# Reshaping an antibody Fv against yeast glutaredoxin-5

The binder covers a patch of mitochondrial monothiol glutaredoxin-5 from Saccharomyces cerevisiae where a tryptophan-bearing loop, a short strand and nearby helices present hydrophobic side chains among acidic and basic ones.

Target sequence: LSTEIRKAIEDAIESAPVVLFMKGTPEFPKCGFSRATIGLLGNQGVDPAKFAAYNVLEDPELREGIKEFSEWPTIPQLYVNKEFIGGCDVITSMARSGELADLLEEAQALVPEEEEETKDR

Starting Fv: VH: EVQLVQSGAEVKKPGESLKISCKGSGYDSDIPIVGWVRQMPGKGLEWMGMIMLSRGYAYYSEKFKVQVTISADKSISTAYLQWSSLKASDTAMYYCARYKKEGPEYREYWGQGTLVTVSS VL: DIVMTQTPLSLSVTPGQPASISCRSSQSLDDDDDDTLLHWYLQKPGQSPQLLIYEASNRASGVPDRFSGSGSGTDFTLKISRVEAEDVGVYYCMQLLKVPYTFGQGTKVEIK

Folding the sequences together gives this model.
């Protein structure tokens, strides 16, 4: 992994508390795994101001470099506070167990929610 | 040379605890992700789970989720597989493995295996 | 769980002759991704498994060109163009598309 590509990845991971390397964009994902991962993050209530996505299809060096950097062979790849969390399979499992919500809450990356006990409607 | 070095063979009785190790050594000893594979005597390969050493998060095949604990110590590049109470059915060879990509090259490294024998 | 089924389970080959091993998955290993997450491994007698083919058709580093992989969807094939004595062992296919990752039952290759 070249010094230049490693630095670019490190800069990307630092660009937001929650960073996703994916195929396509959050609005137009290009593969089922990337689409599923974006959906899981959305369902958890990730704050758009705390989230950045990087489309690896437009950057072949990034696409191959991120696999070398994380030593994880597939896309998508999720990072939270600069730590690699996993790909689609892992994130799906964490969503089911509640671990993903806990991780995102610790990272202060969730949209503030309405109080659950309030009946002001 | 990159190697995964596993702890030595174990002979145990049912009900005893056991922790076996898989340590990265050689050229590249920083191992972010390690998988574990079981091979029962005369049988094929079974994926047990994996661990991300940097976070210590382990992910299990459902079959093994309550049977073993996968853990790690990233300061010494070591992953562990642990039983709190062994059964005779835990008798098997256990392998650790990792993926590594160096430029275009895809590589996997496997430990030499740890034979665990549990006899009643 | 994705079930991986290998045929034959055993194969006896005269040295220098070709061999072919089939692997079938219970569901497609093709996804929207351009990667097919199926690998082939060889376990020689008394040794750890070693990667032969990754992503259905790519030879791993150091693997001789007499080994080739092909296939897509649910049907995959490993071919050895000329079997040598060193090729003896058990061959496994493995899917890495969905957890839990799963192996085929293995195909034992012997020299007669």
């Amino acid at each position: 992994l070249s010094t230049e590509i490693r630095k670019a990845i490190e800069d990307a991971i630092e660009s937001a508390p929650v960073v996703l390397f994916m195929k396509g964009t959050p609005e137009f994902p290009k593969c089922g795994f990337s689409r599923a991962t974006i959906g899981l993050l959305g369902n958890q209530g990730v704050d758009p101001a705390k989230f950045a996505a990087y489309n690896v299809l437009e950057d072949p060096e990034l696409r191959e470099g991120i696999k070398e950097f994380s030593e994880w062979p597939t896309i998508p790849q999720l990072y939270v506070n600069k730590e690699f969390i996993g790909g689609c399979d892992v994130i799906t499992s964490m969503a089911r167990s509640g671990e993903l919500a806990d991780l995102l809450e610790e990272a202060q990356a969730l949209v503030p929610e309405e109080e659950e006990e309030t009946k002001d409607r | 040379e990159v190697q995964l070095v596993q702890s030595g063979a174990e002979v145990k009785k049912p009900g005893e605890s056991l922790k076996i190790s898989c340590k990265g050594s050689g050229y590249d000893s920083d191992i972010p992700i390690v998988g574990w594979v079981r091979q029962m005597p005369g049988k094929g390969l079974e994926w047990m789970g994996m661990i991300m050493l940097s976070r210590g998060y382990a992910y299990y095949s459902e079959k093994f989720k309550v049977q073993v604990t996968i853990s790690a110590d990233k300061s010494i590049s070591t992953a562990y597989l642990q039983w709190s109470s062994l059964k005779a059915s835990d008798t098997a060879m256990y392998y650790c493995a990792r993926y590594k990509k160096e430029g275009p090259e895809y590589r996997e490294y496997w430990g030499q295996g740890t034979l665990v024998t549990v006899s009643s | 769980d994705i079930v991986m089924t290998q045929t034959p389970l055993s194969l006896s080959v005269t040295p220098g002759q070709p061999a072919s091993i089939s692997c079938r998955s219970s569901q497609s290993l093709d996804d929207d991704d351009d990667d097919t997450l199926l690998h082939w491994y060889l376990q020689k007698p008394g040794q750890s498994p070693q990667l032969l083919i990754y992503e259905a058709s790519n030879r791993a580093s150091g693997v001789p060109d007499r080994f080739s992989g092909s296939g897509s969807g649910t049907d995959f094939t490993l071919k050895i163009s000329r079997v040598e004595a060193e090729d003896v062992g058990v061959y496994y296919c493995m899917q890495l598309l969905k957890v839990p990752y799963t192996f085929g039952q293995g195909t034992k290759v012997e020299i007669k």

HC and LC mark the binder's heavy and light chains, each numbered sequentially, and residues without a prefix belong to the target. Nothing here is measured: all structures are predicted, and each outcome reflects how the model rates the interface.

At the start, HC Ile33 and HC Met50 rest against Trp72, while CDR-H2 covers Phe84, Ile85, Val90 and Met94. CDR-H3 meets Glu64, Glu68 and Glu71. The aspartate-rich CDR-L1 pairs with Lys23 and Lys67, and CDR-L3 touches Phe33 and Asp89. Each variant is compared with the incumbent, the best design so far.

## 1. HC Met52 to Phe

Replacing HC Met52 with Phe improves the modelled interface, and the variant becomes the incumbent. In CDR-H2, the methionine lies against Phe84, Ile85 and Val90. The phenylalanine keeps Phe84 and Val90 and trades Ile85 for Trp72 and Gly86, while HC Ser54 gains a hydrogen bond to Glu83. A broad, rigid ring probably suits this aromatic patch better than a flexible chain.

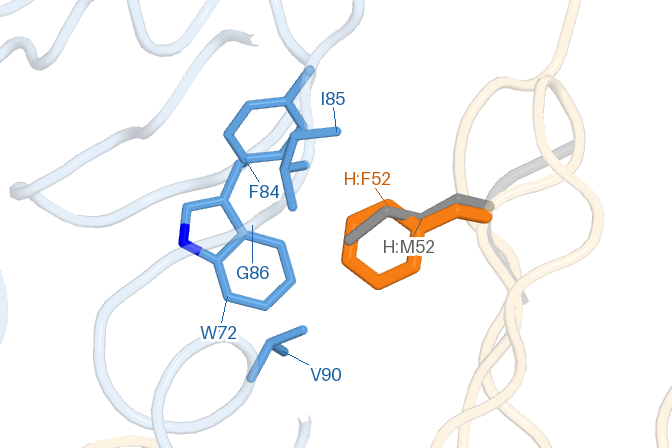
HC Met52 to Phe, with the old side chain in gray, the new one in orange, and target Trp72, Phe84, Ile85, Gly86 and Val90 in blue. These views use one predicted model apiece and draw its polar contacts as dashes; a bond that most other predictions lack is treated as absent in the text.

## 2. HC Phe52 to Met and LC Lys98 to Asn

With HC Phe52 returned to Met and LC Lys98 changed to Asn, the variant is predicted to bind worse, so the incumbent stays. The methionine touches only Ile85, giving up Trp72, Phe84, Gly86 and Val90. In CDR-L3, the lysine lies along Phe33 and Asp89, whereas the shorter asparagine only grazes Asp89. New hydrogen bonds elsewhere, to Ser93 and Asp89, apparently do not compensate. Both replacements remove packing, and either could contribute.

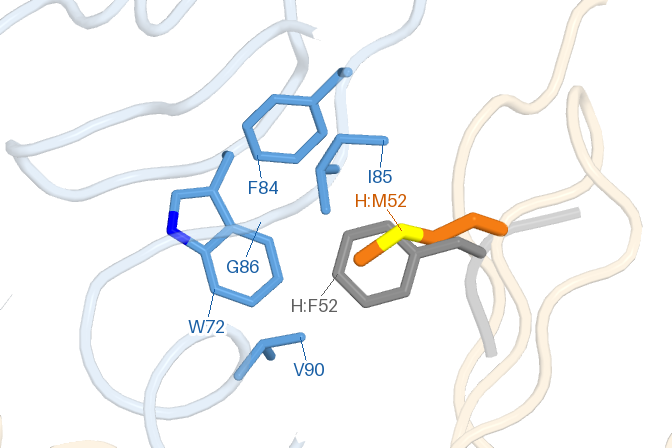
HC Phe52 to Met beside Trp72, Phe84, Ile85, Gly86 and Val90.

## 3. HC Arg55 to Thr

HC Arg55 to Thr comes out behind in the prediction and is dropped. This CDR-H2 arginine leans on Ile85 and hydrogen bonds to the backbone of Phe84 and Ile85, while threonine only rests against Glu83. The salt bridge from LC Asp35 to Arg63 also disappears, although other contacts form with Pro73, Phe33 and Asp89. Losing the long reach to the strand's backbone may be the cost, at least in this incumbent.

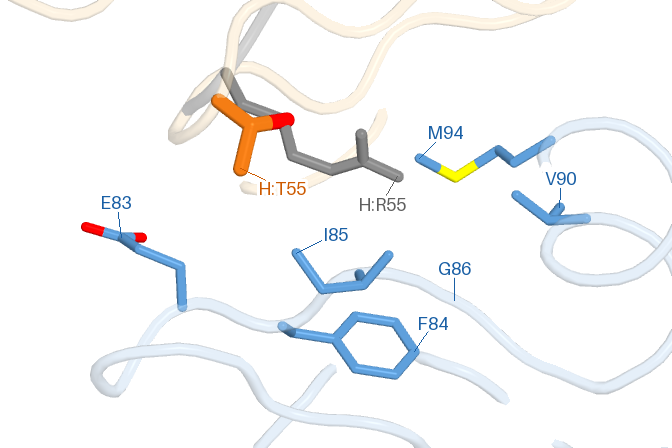
HC Arg55 to Thr near Glu83, Phe84, Ile85 and Met94.

## 4. HC Ile33 to Arg

The variant carrying HC Ile33 to Arg is slightly superior by the score and takes over as incumbent. In CDR-H1, arginine preserves the isoleucine's packing against Trp72 and Phe84 and adds hydrogen bonds to the backbone of Ser70 and Glu71. Its aliphatic stem can stand in for a hydrophobic residue while its tip donates to carbonyl oxygens, a plausible source of the small gain.

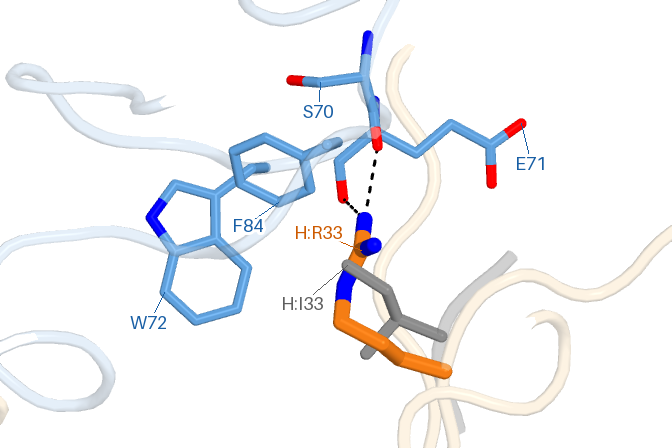
HC Ile33 to Arg with Ser70, Glu71, Trp72 and Phe84.

## 5. HC Ser54 to Lys

Changing HC Ser54 to Lys leaves the prediction about level, and serine is retained. Both side chains only brush Glu83 in this comparison, so the added positive charge yields no salt bridge there. Elsewhere, LC Asp33 gains a salt bridge to Lys30 as LC Asp32 loses one to Lys23. Opposite charges can be neighbours without forming a useful pair.

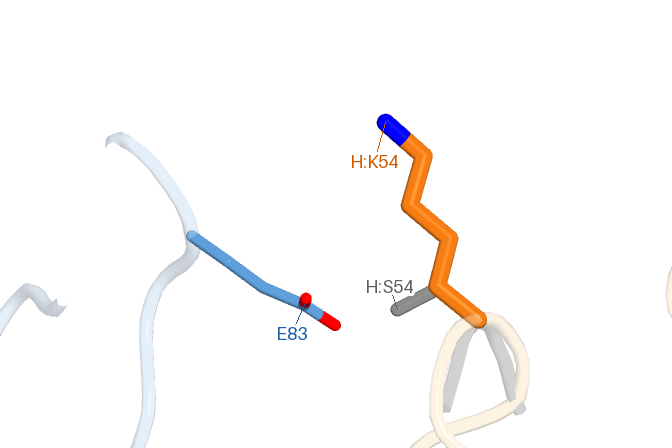
HC Ser54 to Lys next to Glu83.

## 6. HC Lys100 to His and LC Leu97 to Phe

Together, HC Lys100 to His and LC Leu97 to Phe make little difference to the score, and neither is kept. In CDR-H3, the lysine's salt bridge with Glu71 gives way to a hydrogen bond and packing from histidine. At LC position 97, either residue sits against Phe33. These look like even exchanges, though opposing effects could also be cancelling.

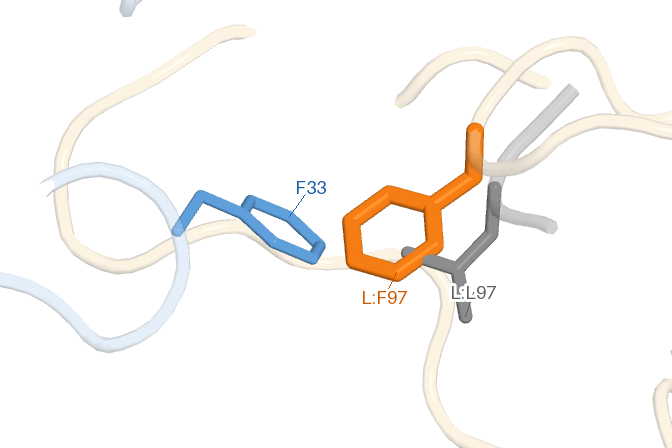
LC Leu97 to Phe beside Phe33, with the old binder overlaid on the new pose.

## 7. HC Arg55 to Thr and LC Asp35 to Thr

Combining HC Arg55 to Thr with LC Asp35 to Thr is predicted to bind about as well as the incumbent, which remains. The arginine's packing against Glu83 and Ile85 and its hydrogen bond to the Ile85 backbone dwindle to glancing contact. LC position 35 hardly reaches the target with either residue. New hydrogen bonds from LC Asp32 to the backbone of Gly32 and Phe33 may offset the loss, or the arginine may matter less than in variant 3.

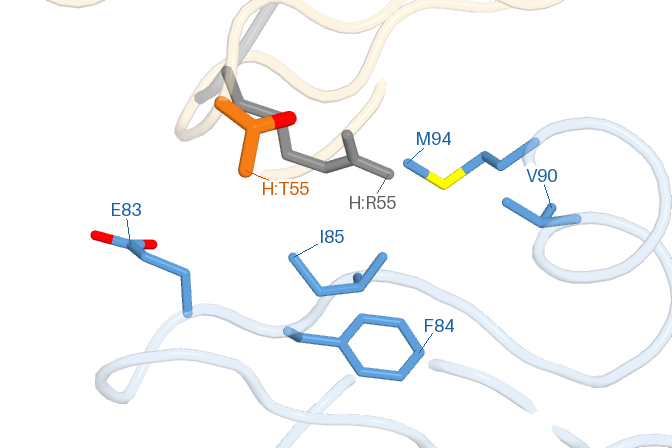
HC Arg55 to Thr with Glu83, Phe84, Ile85, Val90 and Met94.

## 8. HC Arg33 to Ile and LC Asp32 to Ser

When HC Arg33 reverts to Ile and LC Asp32 becomes Ser, the modelled interface deteriorates slightly, and the pair is discarded. Isoleucine still covers Trp72 and Phe84, but its side chain cannot hydrogen bond to the Ser70 and Glu71 backbone. The serine exchanges a salt bridge with Lys23 for hydrogen bonds to the backbone of Lys30, Cys31 and Gly32, and LC Asp33 picks up Lys23. The decline fits an undoing of variant 4, although the serine's share is unresolved.

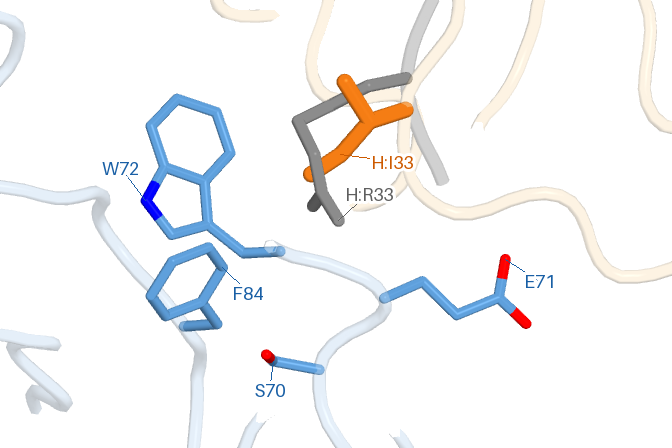
HC Arg33 to Ile facing Ser70, Glu71, Trp72 and Phe84.

## 9. HC Pro32 to Lys and HC Pro104 to Thr

HC Pro32 to Lys with HC Pro104 to Thr comes out slightly ahead in the prediction, and both are carried forward. In CDR-H1, lysine extends the proline's contact with Glu71 to Ser70. HC position 104, in CDR-H3, has no lasting contact before or after. A positive charge near Glu71 may help, as may freeing the loops from proline's constraints, but neither replacement can be credited alone.

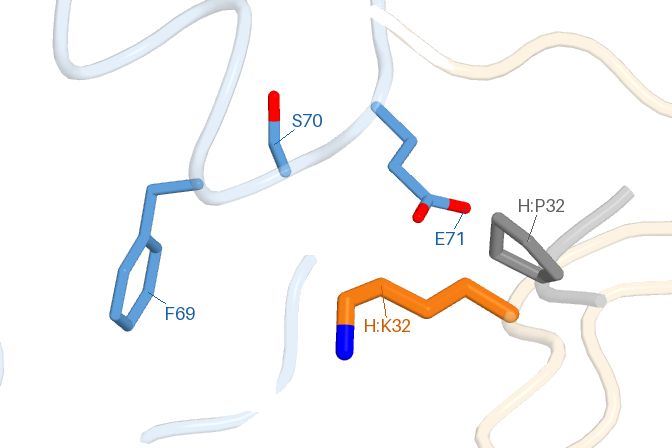
HC Pro32 to Lys alongside Phe69, Ser70 and Glu71.

## 10. HC Arg55 to Thr

On this incumbent, HC Arg55 to Thr scores about the same, and arginine stays. Packing against Ile85 and hydrogen bonds to the strand's backbone are again lost, with threonine only skimming Glu83 and Phe84. Meanwhile HC Arg33 gains contact with Phe84, HC Phe52 with Gly86 and HC Tyr59 with Val90. Neighbours may be compensating, which suggests that the arginine's value depends on its surroundings.

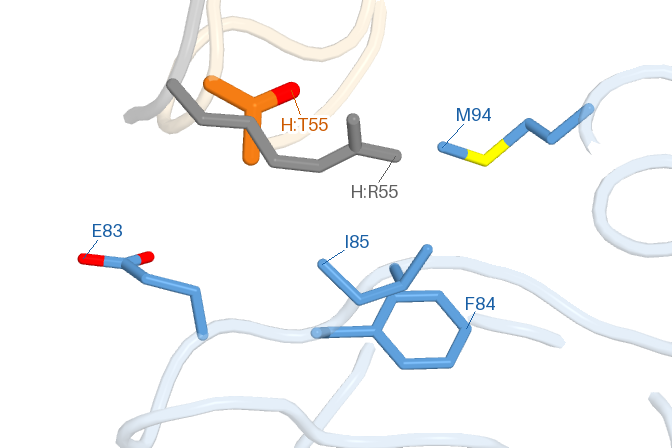
HC Arg55 to Thr beside Glu83, Phe84, Ile85 and Met94.

## 11. HC Lys101 to Pro and LC Val99 to Leu

The variant with HC Lys101 to Pro and LC Val99 to Leu is predicted to bind better and becomes the incumbent. In CDR-H3, proline keeps the lysine's contact with Glu68 but gives up Lys67 and the salt bridge to Glu64. Nearby, HC Lys100 settles against Glu71 and HC Tyr106 against Pro73. In CDR-L3, leucine still touches Asp89 and reaches Val90, but lacks the valine's backbone hydrogen bond to Asp89. A stiffer CDR-H3 or added hydrophobic contact could explain the gain, and this variant alone cannot separate them.

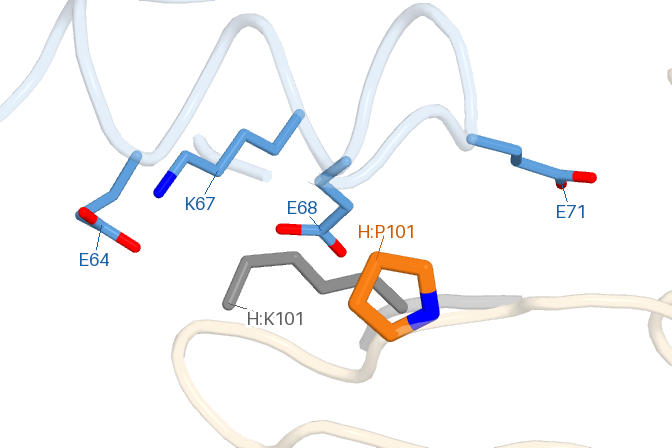
HC Lys101 to Pro opposite Glu64, Lys67, Glu68 and Glu71.

## 12. LC Leu99 to Val

Returning LC Leu99 to Val leaves the modelled interface about as good, so the incumbent keeps leucine. Valine recovers the backbone hydrogen bond to Asp89 and loses Val90, apparently a fair trade. Since the advantage of variant 11 survives without leucine, HC Pro101 is its likely source. Loop shape may count for more at that position than the salt bridge to Glu64.

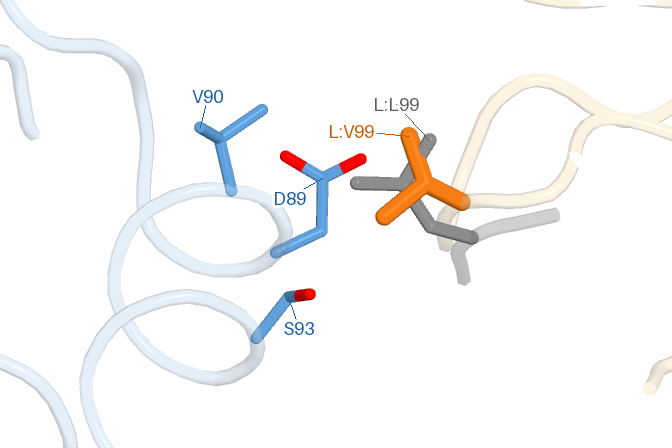
LC Leu99 to Val near Asp89, Val90 and Ser93.

## 13. HC Glu108 to Ala

HC Glu108 to Ala is slightly superior by the score and is adopted. Neither residue makes stable contact with the target from this CDR-H3 position, so direct contacts do not explain the result. Elsewhere, HC Arg33 gains hydrogen bonds to the Ser70 and Glu71 backbone, while those from HC Tyr57 to Glu99 and LC Tyr101 to Asp89 lapse. Removing a negative charge from a loop that faces glutamates might help indirectly.

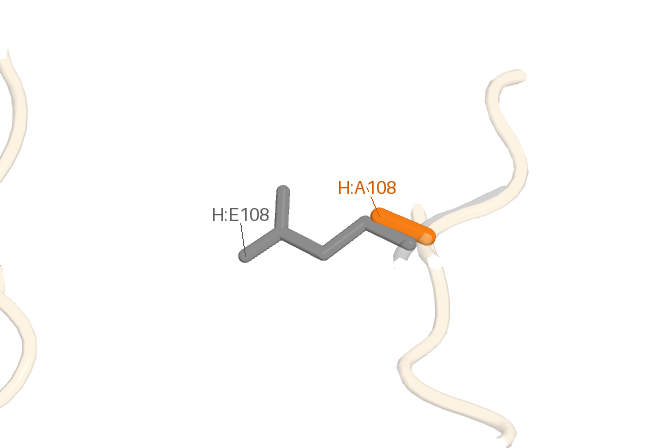
HC Glu108 to Ala, with no target residue near enough to draw.

## 14. LC Lys98 to Arg

With LC Lys98 changed to Arg, the modelled interface improves slightly, and the replacement is kept. The lysine lies only against Phe33 here. Arginine holds that contact and also reaches Asp89, forming a salt bridge. Its longer side chain and broad charged tip seem suited to spanning the ring and the acid. HC Lys100 loses its salt bridge with Glu71, which may limit the gain.

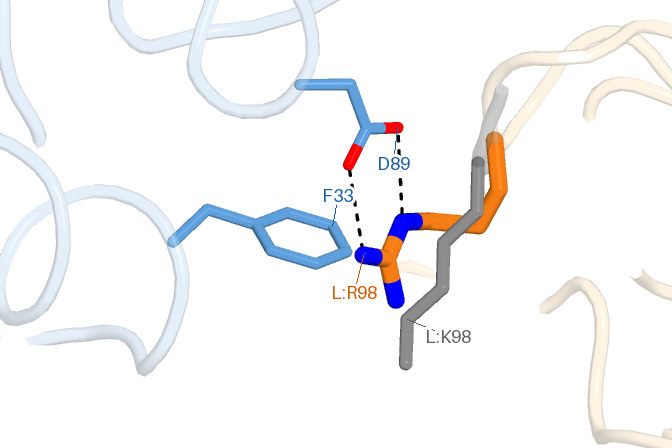
LC Lys98 to Arg with Phe33 and Asp89.

## The resulting design

Variant 14 is the best design overall. It comes out far ahead of the start in the prediction, and its interface is modelled with confidence. It carries HC Lys32, HC Arg33, HC Phe52, HC Pro101, HC Thr104, HC Ala108, LC Arg98 and LC Leu99.

Final Fv: VH: EVQLVQSGAEVKKPGESLKISCKGSGYDSDIKRVGWVRQMPGKGLEWMGMIFLSRGYAYYSEKFKVQVTISADKSISTAYLQWSSLKASDTAMYYCARYKPEGTEYRAYWGQGTLVTVSS VL: DIVMTQTPLSLSVTPGQPASISCRSSQSLDDDDDDTLLHWYLQKPGQSPQLLIYEASNRASGVPDRFSGSGSGTDFTLKISRVEAEDVGVYYCMQLLRLPYTFGQGTKVEIK

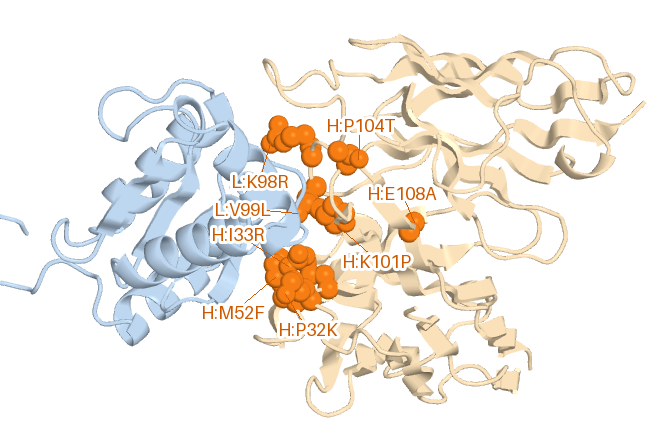
The final complex, with the target in pale blue, the binder in pale orange, and side chains that differ from the start as orange spheres.

## What this target wants from a binder

The predictions favor a hydrophobic centre over Trp72, Phe84 and Val90, with an aromatic ring at HC position 52, flanked by HC Met50, HC Tyr57 and HC Tyr59. Around it, they favor long side chains that both pack and bond. Arginine at HC position 33 covers Trp72 and reaches the Ser70 and Glu71 backbone, and arginine at LC position 98 spans Phe33 and Asp89. Arginine is also the safer choice at HC position 55, where threonine is level or behind depending on context.

Opposite Glu64, Glu68 and Glu71, the predictions point to proline at HC position 101 and slightly prefer alanine to glutamate at HC position 108. HC Arg98 pairs with Glu71, and the CDR-L1 aspartates meet Lys23, Arg63 and Lys67, although their individual worth is not isolated. LC position 99 accepts valine or leucine.

The predictions give no reward for a charge that fails to engage its partner, as with lysine at HC position 54. They also argue against giving up the ring at HC position 52 or the hydrogen-bonding tip at HC position 33 and, less certainly, against shortening the side chain at LC position 98.